# Recognition of a Bacterial Glyoxalase-like Domain Protein by an Antibody Fv

The most distinctive residue of this site is a glutamate that shares its strands with phenylalanine, isoleucine and leucine: one acidic group in a largely greasy patch. The target is a glyoxalase-like domain protein from bacteria, and the binder is an antibody Fv, a paired heavy and light variable domain.

Target sequence: MFDHVIKVAFVVEDVAQAVEFYTQTLDLEVEARYPSGAGQGEDFVFLKSKTIYVELLPRKAMGGAPVGFHHLAFKADNVDTRLAELKRRGATITAEAFDAGVGGIRLGDFEGPGGVLLRLFSKPGL

Starting design: VH: EVQLVESGGGLVQPGGSLRLSCAASGFTIKYGWMHWVRQAPGKGLEWLGEIAPRAGETDYADSVKGRFTISADTSKNTAYLQMNSLRAEDTAVYYCARSGFSYGGRALQYWGQGTLVTVSS VL: DIQMTQSPSSLSASVGDRVTITCRASQDIIYFLAWYQQKPGKAPKLLIYSASTLQSGVPSRFSGSGSGTDFTLTISSLQPEDFATYYCQQYYDLPFTFGQGTKVEIK

Here is the predicted structure of the unmutated complex.
Amino acid sequence: MFDHVIKVAFVVEDVAQAVEFYTQTLDLEVEARYPSGAGQGEDFVFLKSKTIYVELLPRKAMGGAPVGFHHLAFKADNVDTRLAELKRRGATITAEAFDAGVGGIRLGDFEGPGGVLLRLFSKPGL
Amino acid sequence: EVQLVESGGGLVQPGGSLRLSCAASGFTIKYGWMHWVRQAPGKGLEWLGEIAPRAGETDYADSVKGRFTISADTSKNTAYLQMNSLRAEDTAVYYCARSGFSYGGRALQYWGQGTLVTVSS
Amino acid sequence: DIQMTQSPSSLSASVGDRVTITCRASQDIIYFLAWYQQKPGKAPKLLIYSASTLQSGVPSRFSGSGSGTDFTLTISSLQPEDFATYYCQQYYDLPFTFGQGTKVEIK
């Protein structure tokens, strides 16, 4: 179905404070930032670990999603094909495949047990 | 496969009220935003407001703030526009639209076909 | 509020022409700009988002460019089905706002 878990994403209230914690306390490195459109400093932030990314999602950009764990992302070589197969297997699709508009990222979302948000993710070079 | 269907439009007198519905199919409205946009006859598009159905958070354009209320019922997969204190200038086709929550995703990806509201004495 | 100004308000063109429509924001909106196509009696259809990203199923003759305050929609070779009204829209800051529209008519 897909290669591996590539990213865990968290909604945070204060992006700058969260970046400071992950970089200073946990020694992760900022890999990329993308403006969210929710104001100055309210960026989506990718933090690199050895194996997976930690993504910080500014709460202001997330439609009232609660602070804390938001979604798990799985690497997929072809997001469109994998989403179609997930639908055939009975998964509830919550977002059809689309381009994120940044980084060459393609996304598609589905719901796991308990209403957890799951994401298929592809990006050139990963 | 994704479909938005507005209903509830019609003729109403000035000062009256009307409630529009936007029924969604092919996706769940729980995640992302539902929007209302109107277009007066022969005129351009005007964004009216949005709701994030998961938390119920709303925002409105100044032209309708205080008169219009957006709500959602995620169990019915439906968004609503309650319009009060209607005026002649509220005469328009009313569209619902949907956007996601990702990076560049607040663009209005899916649109209904619209429902006409006419405010006339 | 962020004002969006489109130019021109209308144009006449022939099939095969290159068409360019511009959109100017009153403030820096980075790349949070969308383009929509609307045919008479129909709902708008998303063409481009994030200034330059084509929506799925939109023909490659459509392209968008620009960032900051100045944006352009280009149709590289106009087709009969492209005669419509085109709107830009910023989604950088609330309230979201549209340009006044550009009507593309057959010459």

Numbering is sequential along each chain. The prefixes H: and L: mark the binder's heavy and light chains; residues without a prefix belong to the target.

The glutamate is E55. In the starting model H:Y103, in the third heavy-chain loop, hydrogen-bonded to it and lay against F44, F46, I105 and L107. Around this patch ran three loops: S36 to Q40, rich in small residues and facing the light chain; M62 to P66, facing the heavy chain; and F98 to V102, between the two. R59 on a helix paired with H:E57, and R119 on a strand lay near H:S102.

All structures and outcomes described here were computed by a structural model; they are likely, but no experiment has verified them. Each step began from the working design, the best found up to that point.

1. Step 1 combined the replacements H:S102R, L:Y31F and L:F32H. Predicted effect on affinity: strongly detrimental, so the working design stayed as it was. Before the change, H:S102 touched F98 and hydrogen-bonded to R119, L:Y31 lay against V102, and L:F32 covered P35, S36 and G37. Afterwards the model could not place any of the three new side chains reliably. One likely contribution is charge, since H:S102R sets an arginine where its neighbor is the target's own R119, but the three replacements cannot be separated.

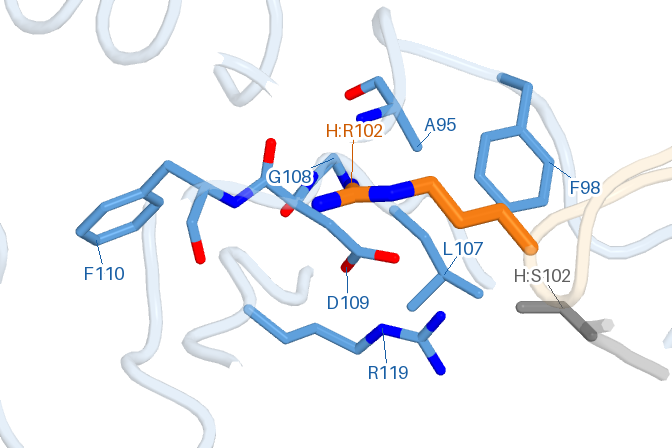
H:S102R laid onto the earlier design's pose, with the old side chain in gray, the new one in orange and the target's residues, including F98, D109 and R119, in blue. Here and below, any dashes link polar atoms that lie close in one sampled model; a bond that most other predictions lack is treated as absent in the text.

2. Step 2 made one replacement, H:I29R, in the first heavy-chain loop. The binder with H:I29R was predicted to be a much stronger hit than the working design, and the arginine was carried forward. H:I29 had no steady contact with the target; H:R29 made only light contact with T94, A95, F98 and D109. The larger change was a shift of the whole pose. H:Y31 left T94, E111 and the backbone of G115 and settled on G64 and A65, while the side chain of H:T28 gained a hydrogen bond to the backbone of T94. The benefit probably came more from this new seating than from the arginine's own slight contacts, although the acidic D109 is a plausible neighbor for a positive charge.

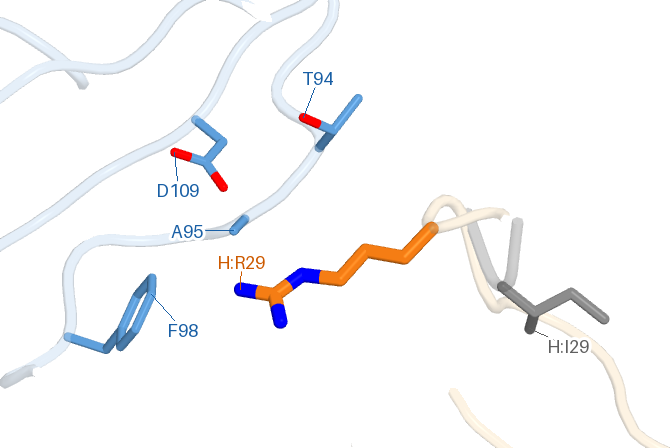
H:I29R beside T94, A95, F98 and D109.

3. Step 3 combined H:G100V, in the third heavy-chain loop, with L:Y91D and L:L94F, both in the third light-chain loop. The triple variant showed better predicted binding, and all three replacements were carried forward. H:G100 had no steady contact, and neither did the valine. L:Y91 had grazed G37, and L:D91 did the same to G37 and A38. L:F94 was the one new side chain to gain firm contact, against A38, where leucine had none. Elsewhere H:R54 reached G64, H:F101 reached F44 and L:Y31 reached P35. An aromatic ring plausibly suits the small, nonpolar A38, but nothing here shows which replacement earned the gain.

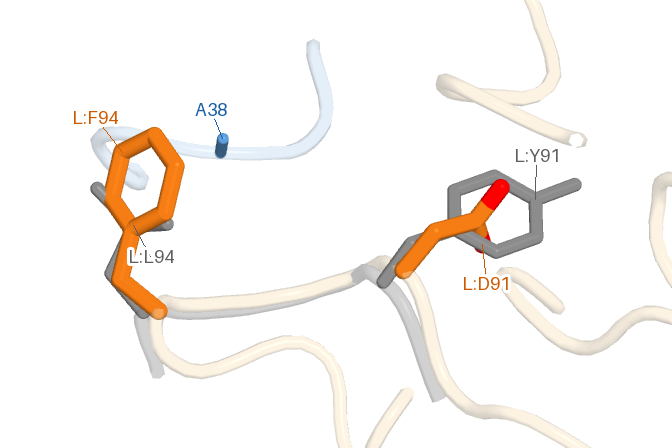
L:Y91D and L:L94F near A38.

4. Step 4 tried L:Y31F alone, in the first light-chain loop. Predicted change in binding for L:Y31F: a decrease, so the tyrosine was kept. The two residues differ by a single hydroxyl group, and the phenylalanine still lay against P35 and V102 as the tyrosine had. The one recorded loss was elsewhere, where L:F94 came away from A38. The model showed no hydrogen bond from the tyrosine's hydroxyl to the target, so the contacts explain this result only in part.

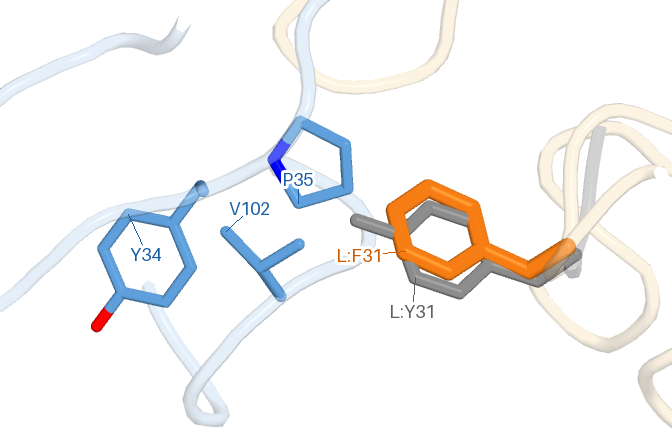
L:Y31F against Y34, P35 and V102.

5. Step 5 combined H:F101V, L:F32Y and L:F96L. By the model's reckoning, this variant was a weaker binder than the working design, which was retained. H:V101 kept its contact with M62 but lost F44. L:Y32 held P35, S36 and G37 as the phenylalanine had, and its side chain added hydrogen bonds to the backbone of P35 and S36. L:L96 lost the contact that L:F96 had made with A38, and L:Y31 no longer reached P35. Two aromatic rings had given way to smaller aliphatic groups, which may have cost more than the new hydrogen bonds returned, though the replacements were not tested apart.

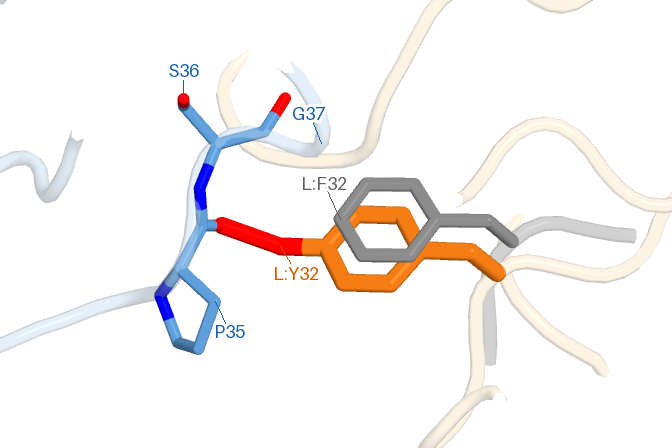
L:F32Y at P35, S36 and G37.

6. Step 6 combined H:W33F, H:F101S and L:D91Y, the last restoring the starting residue. Entered against the target, the combination was predicted to be a large regression from the working design, and none of it was kept. H:F33 held A61 and G63 but lost M62. H:S101 lost both F44 and M62, as might be expected of a small polar side chain in place of a ring. L:Y91 only brushed G37. On the light chain, L:Y31 lost P35, L:Y49 lost D99, and L:Y92 lost its backbone-to-backbone hydrogen bond with A38. The damage was broad, and its source cannot be assigned from this step.

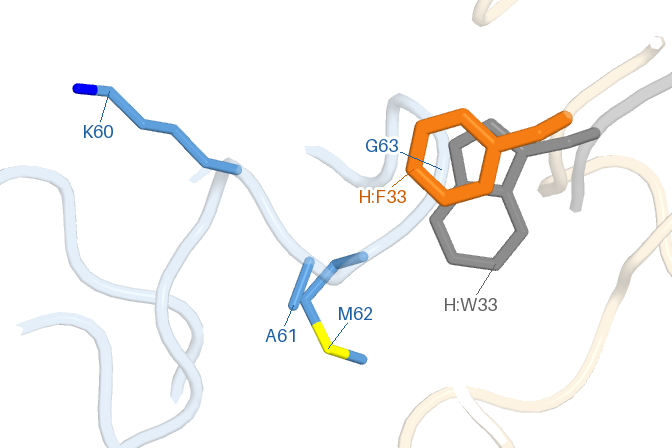
H:W33F near K60, A61, M62 and G63.

7. Step 7 tried L:T53S, in the second light-chain loop. Effect on affinity, as predicted: none expected, and the threonine stayed. L:T53 had rested on D99 and G101; L:S53 met the same two residues only lightly. The serine lacks the threonine's methyl group, and that small loss of surface apparently mattered little at this edge of the site.

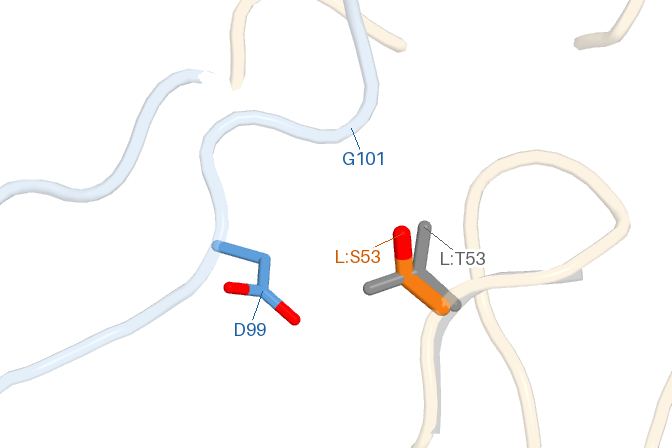
L:T53S beside D99 and G101.

8. Step 8 tried H:G32R, in the first heavy-chain loop. The binder with H:G32R was predicted to be a much weaker hit than the working design, and the glycine stayed. H:G32 had made a backbone-to-backbone hydrogen bond with G63. With arginine there, the model found no reliable placement for the residue. Two glycines can bring their chains close together, and a long charged side chain probably does not fit where there had been none.

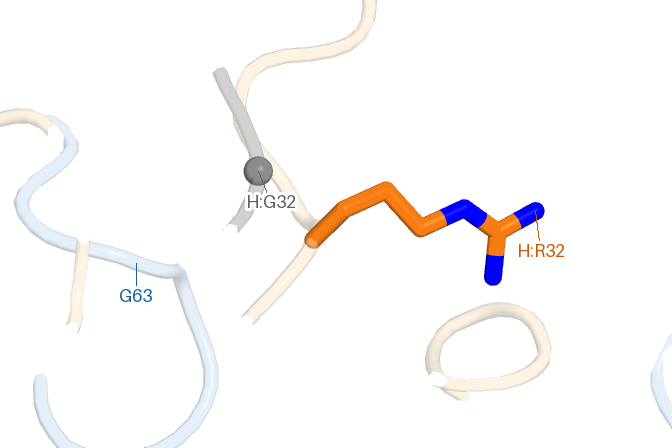
H:G32R facing G63.

9. Step 9 tried H:W33F by itself. The H:W33F variant showed unchanged predicted binding, and the tryptophan remained in the working design. The phenylalanine kept A61 and G63 and gave up M62, the same exchange seen in step 6. An aromatic ring of either size seems sufficient here, so this replacement alone is unlikely to account for the large loss in that earlier combination.

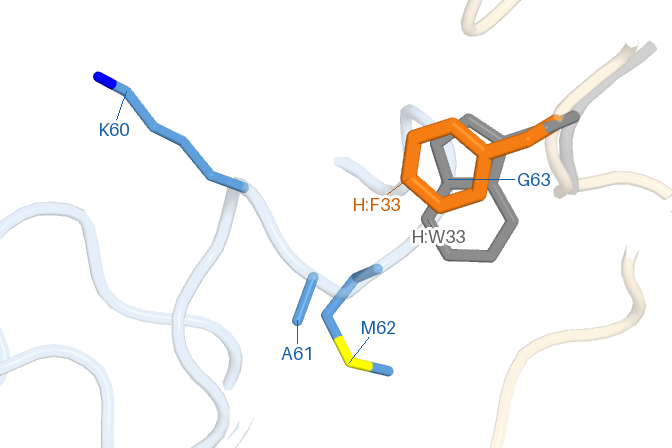
H:W33F, tested alone, near K60, A61, M62 and G63.

10. Step 10 tried H:R54S, in the second heavy-chain loop. Predicted change in binding for H:R54S: none, and the arginine stayed. H:R54 had lain against G64; the shorter serine instead formed a side-chain hydrogen bond to the backbone of G64. L:Y49 lost its contact with D99. One polar contact may simply have made up for the lost surface.

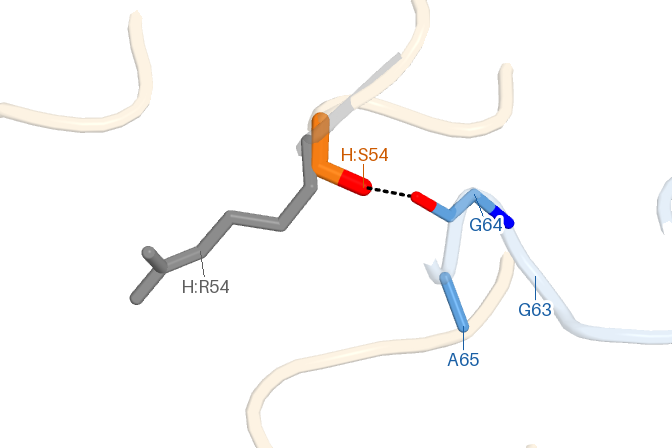
H:R54S near G63, G64 and A65.

11. Step 11 tried H:F101D, in the third heavy-chain loop. By the model's reckoning, the H:F101D variant was as good a binder as the working design, which was left unchanged. The aspartate lost F44 but still touched M62. Exchanging a ring for a charged group would ordinarily seem costly beside such residues, and the contacts do not explain why it was tolerated. It does suggest that this phenylalanine carried little of the predicted affinity.

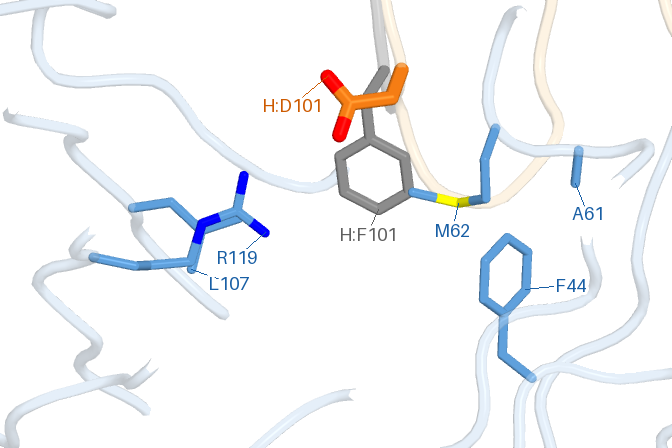
H:F101D among F44, A61, M62, L107 and R119.

12. Step 12 tried L:Y92F, in the third light-chain loop. Entered against the target, L:Y92F was predicted to bring no change from the working design, and the tyrosine stayed. The backbone-to-backbone hydrogen bond with A38 survived, as it does not depend on the side chain. The new ring lay against G37 and A38, while L:F94 lost its own contact with A38. The tyrosine's hydroxyl appears dispensable here.

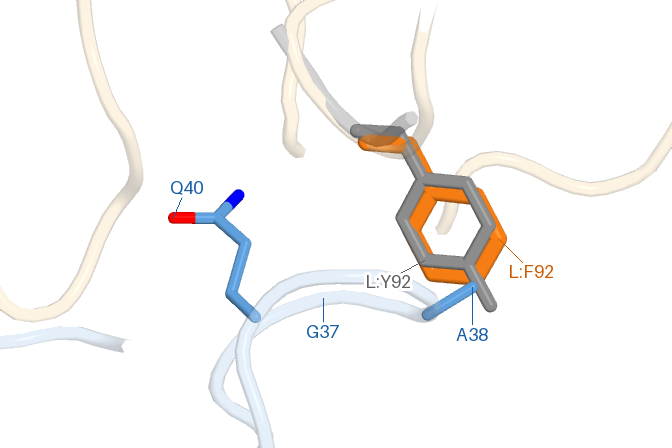
L:Y92F near G37, A38 and Q40.

13. Step 13 tried L:F32T, in the first light-chain loop. Predicted effect on affinity: strongly detrimental, and the phenylalanine stayed. The threonine kept P35 but lost S36 and G37. Some contacts appeared in compensation: H:R106 hydrogen-bonded to the backbone of G37, L:Y92 touched P35 and L:D93 touched G39. Others vanished, among them H:R54 on G64, L:T53 on D99 and the backbone hydrogen bond between L:Y92 and A38. Threonine is probably too small to cover this loop as the aromatic ring did.

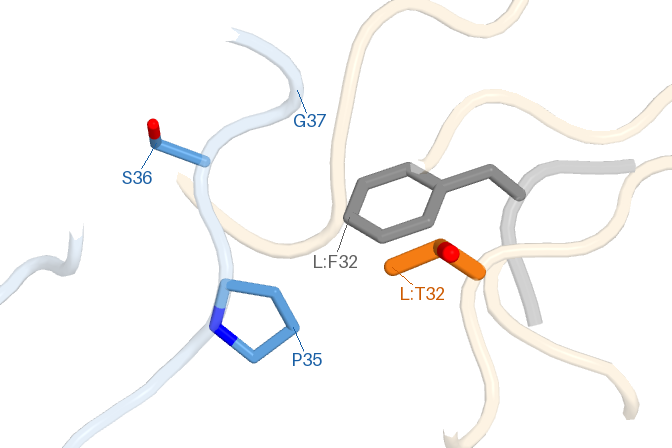
L:F32T at P35, S36 and G37.

14. Step 14 tried H:Y31Q, in the first heavy-chain loop. The binder with H:Y31Q was predicted to be a weaker hit than the working design by a wide margin, and the tyrosine stayed. H:Y31 had lain across G64, A65 and P66. The glutamine left all three for a hydrogen bond to H70. Contacts also failed on the light chain, where L:Y31 lost P35, L:F94 lost A38 and L:Y92 lost its backbone hydrogen bond with A38. A single polar contact was probably a poor exchange for an aromatic ring on small and nonpolar residues.

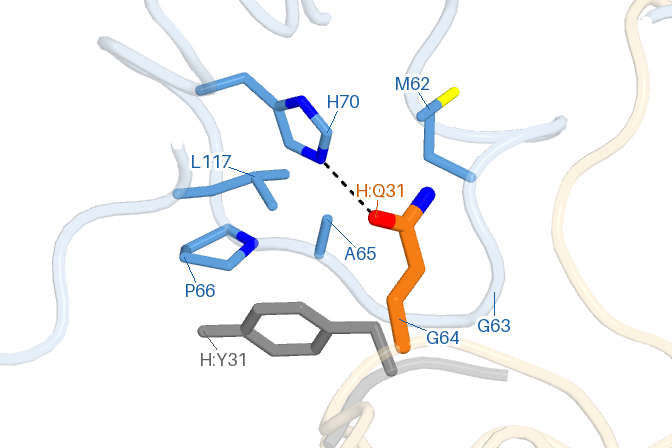
H:Y31Q near M62, G63, G64, A65, P66, H70 and L117.

15. Step 15 tried H:G105Q, in the third heavy-chain loop. The H:G105Q variant showed better predicted binding, and the glutamine was carried forward. H:G105 had no steady contact with the target; the side chain of H:Q105 formed a hydrogen bond to the backbone of A100. H:S102 again touched F98 and hydrogen-bonded to R119, as it had in the starting design. In return, H:F101 lost F44 and L:Y49 lost its contact with D99. The gain plausibly reflects a polar side chain meeting exposed backbone where glycine had nothing to offer.

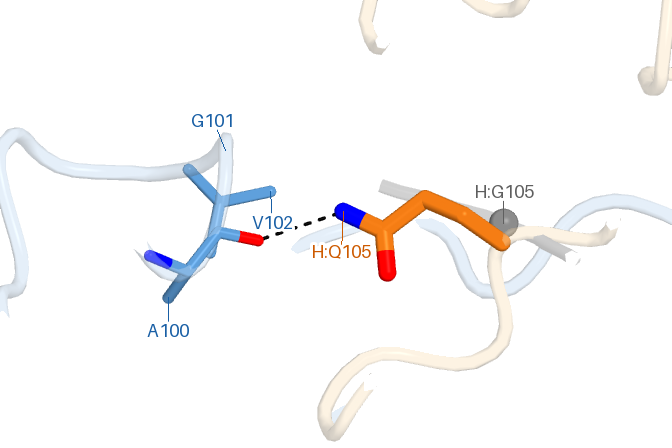
H:G105Q at A100, G101 and V102.

16. Step 16 combined H:W33F, H:R54Y and H:S102D. Predicted change in binding for the three together: none, so the working design stayed. H:F33 again kept A61 and G63 without M62, and H:Y54 held G64 as the arginine had. H:D102 exchanged the serine's hydrogen bond for a salt bridge with R119, and touched L107 as well as F98. Opposite charges make that pairing reasonable, yet no net gain was predicted; whether another replacement offset it cannot be told.

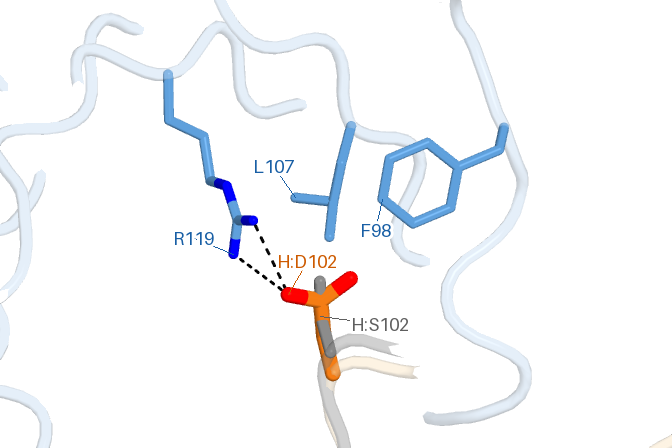
H:S102D with F98, L107 and R119.

17. Step 17 tried H:R29I, restoring the starting residue at that position. By the model's reckoning, the H:R29I variant was a weaker binder than the working design, and the arginine stayed. H:R29 had stood close to R119, an unfavorable pairing of like charges, yet its removal did not help. The pose shifted again: H:Y31 left G64 and A65 for T94 and the backbone of G115, and H:T28 lost its hydrogen bond to the backbone of T94. H:K30 gained a salt bridge with E111, which evidently did not compensate. The arginine's value therefore seems tied to the pose it accompanies.

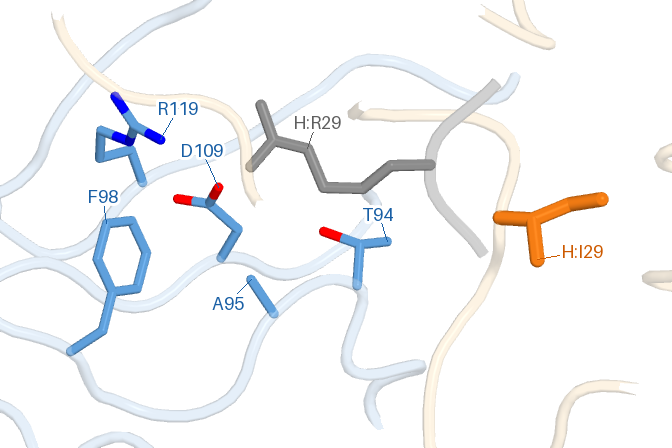
H:R29I near T94, A95, F98, D109 and R119.

The best design overall was the working design as it stood after step 15. It carries H:I29R, H:G100V, H:G105Q, L:Y91D and L:L94F, and is predicted to bind far better than the starting design.

Final design: VH: EVQLVESGGGLVQPGGSLRLSCAASGFTRKYGWMHWVRQAPGKGLEWLGEIAPRAGETDYADSVKGRFTISADTSKNTAYLQMNSLRAEDTAVYYCARSVFSYGQRALQYWGQGTLVTVSS VL: DIQMTQSPSSLSASVGDRVTITCRASQDIIYFLAWYQQKPGKAPKLLIYSASTLQSGVPSRFSGSGSGTDFTLTISSLQPEDFATYYCQQDYDFPFTFGQGTKVEIK

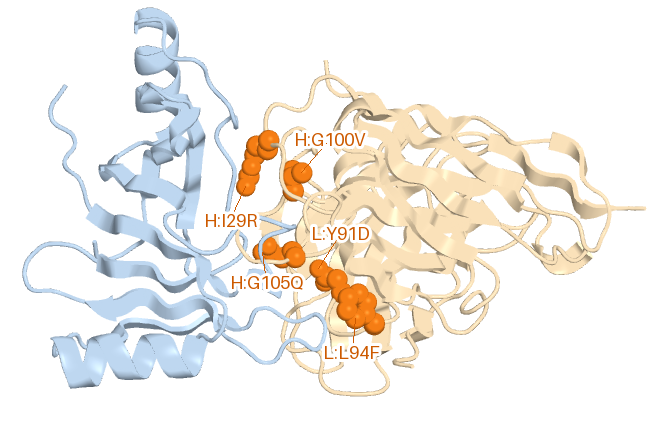
The whole final complex, with the target in pale blue, the binder in pale orange, and the side chains that differ from the start as orange spheres.

What this target wants, so far as the predictions go, is aromatic cover on its small-residue loops and close backbone contact between them. On the light chain, they favor phenylalanine at L:32 over P35, S36 and G37; threonine was costly, while histidine and tyrosine appeared only in losing combinations. Tyrosine is favored at L:31, even over phenylalanine. On the heavy chain, they favor tyrosine at H:31 over G64, A65 and P66, glycine at H:32 beside G63, and arginine at H:29, which was supported both when it was introduced and when it was removed. At H:105, a glutamine that reaches the backbone of A100 is favored over glycine.

Other positions were more forgiving. H:33 accepted tryptophan or phenylalanine, H:54 arginine or serine, L:53 threonine or serine, and L:92 tyrosine or phenylalanine. H:101 accepted phenylalanine or aspartate, while valine and serine there were seen only in losing combinations. The gain from H:G100V, L:Y91D and L:L94F belongs to the three together. The contacts of H:Y103 with E55 and of H:E57 with R59 persisted into the final model, but neither binder residue was varied, so their worth is untested.

The predictions advise against bulk at H:32, against small or purely polar substitutes for the rings at L:32 and H:31, and, more tentatively, against a positive charge at H:102 beside R119.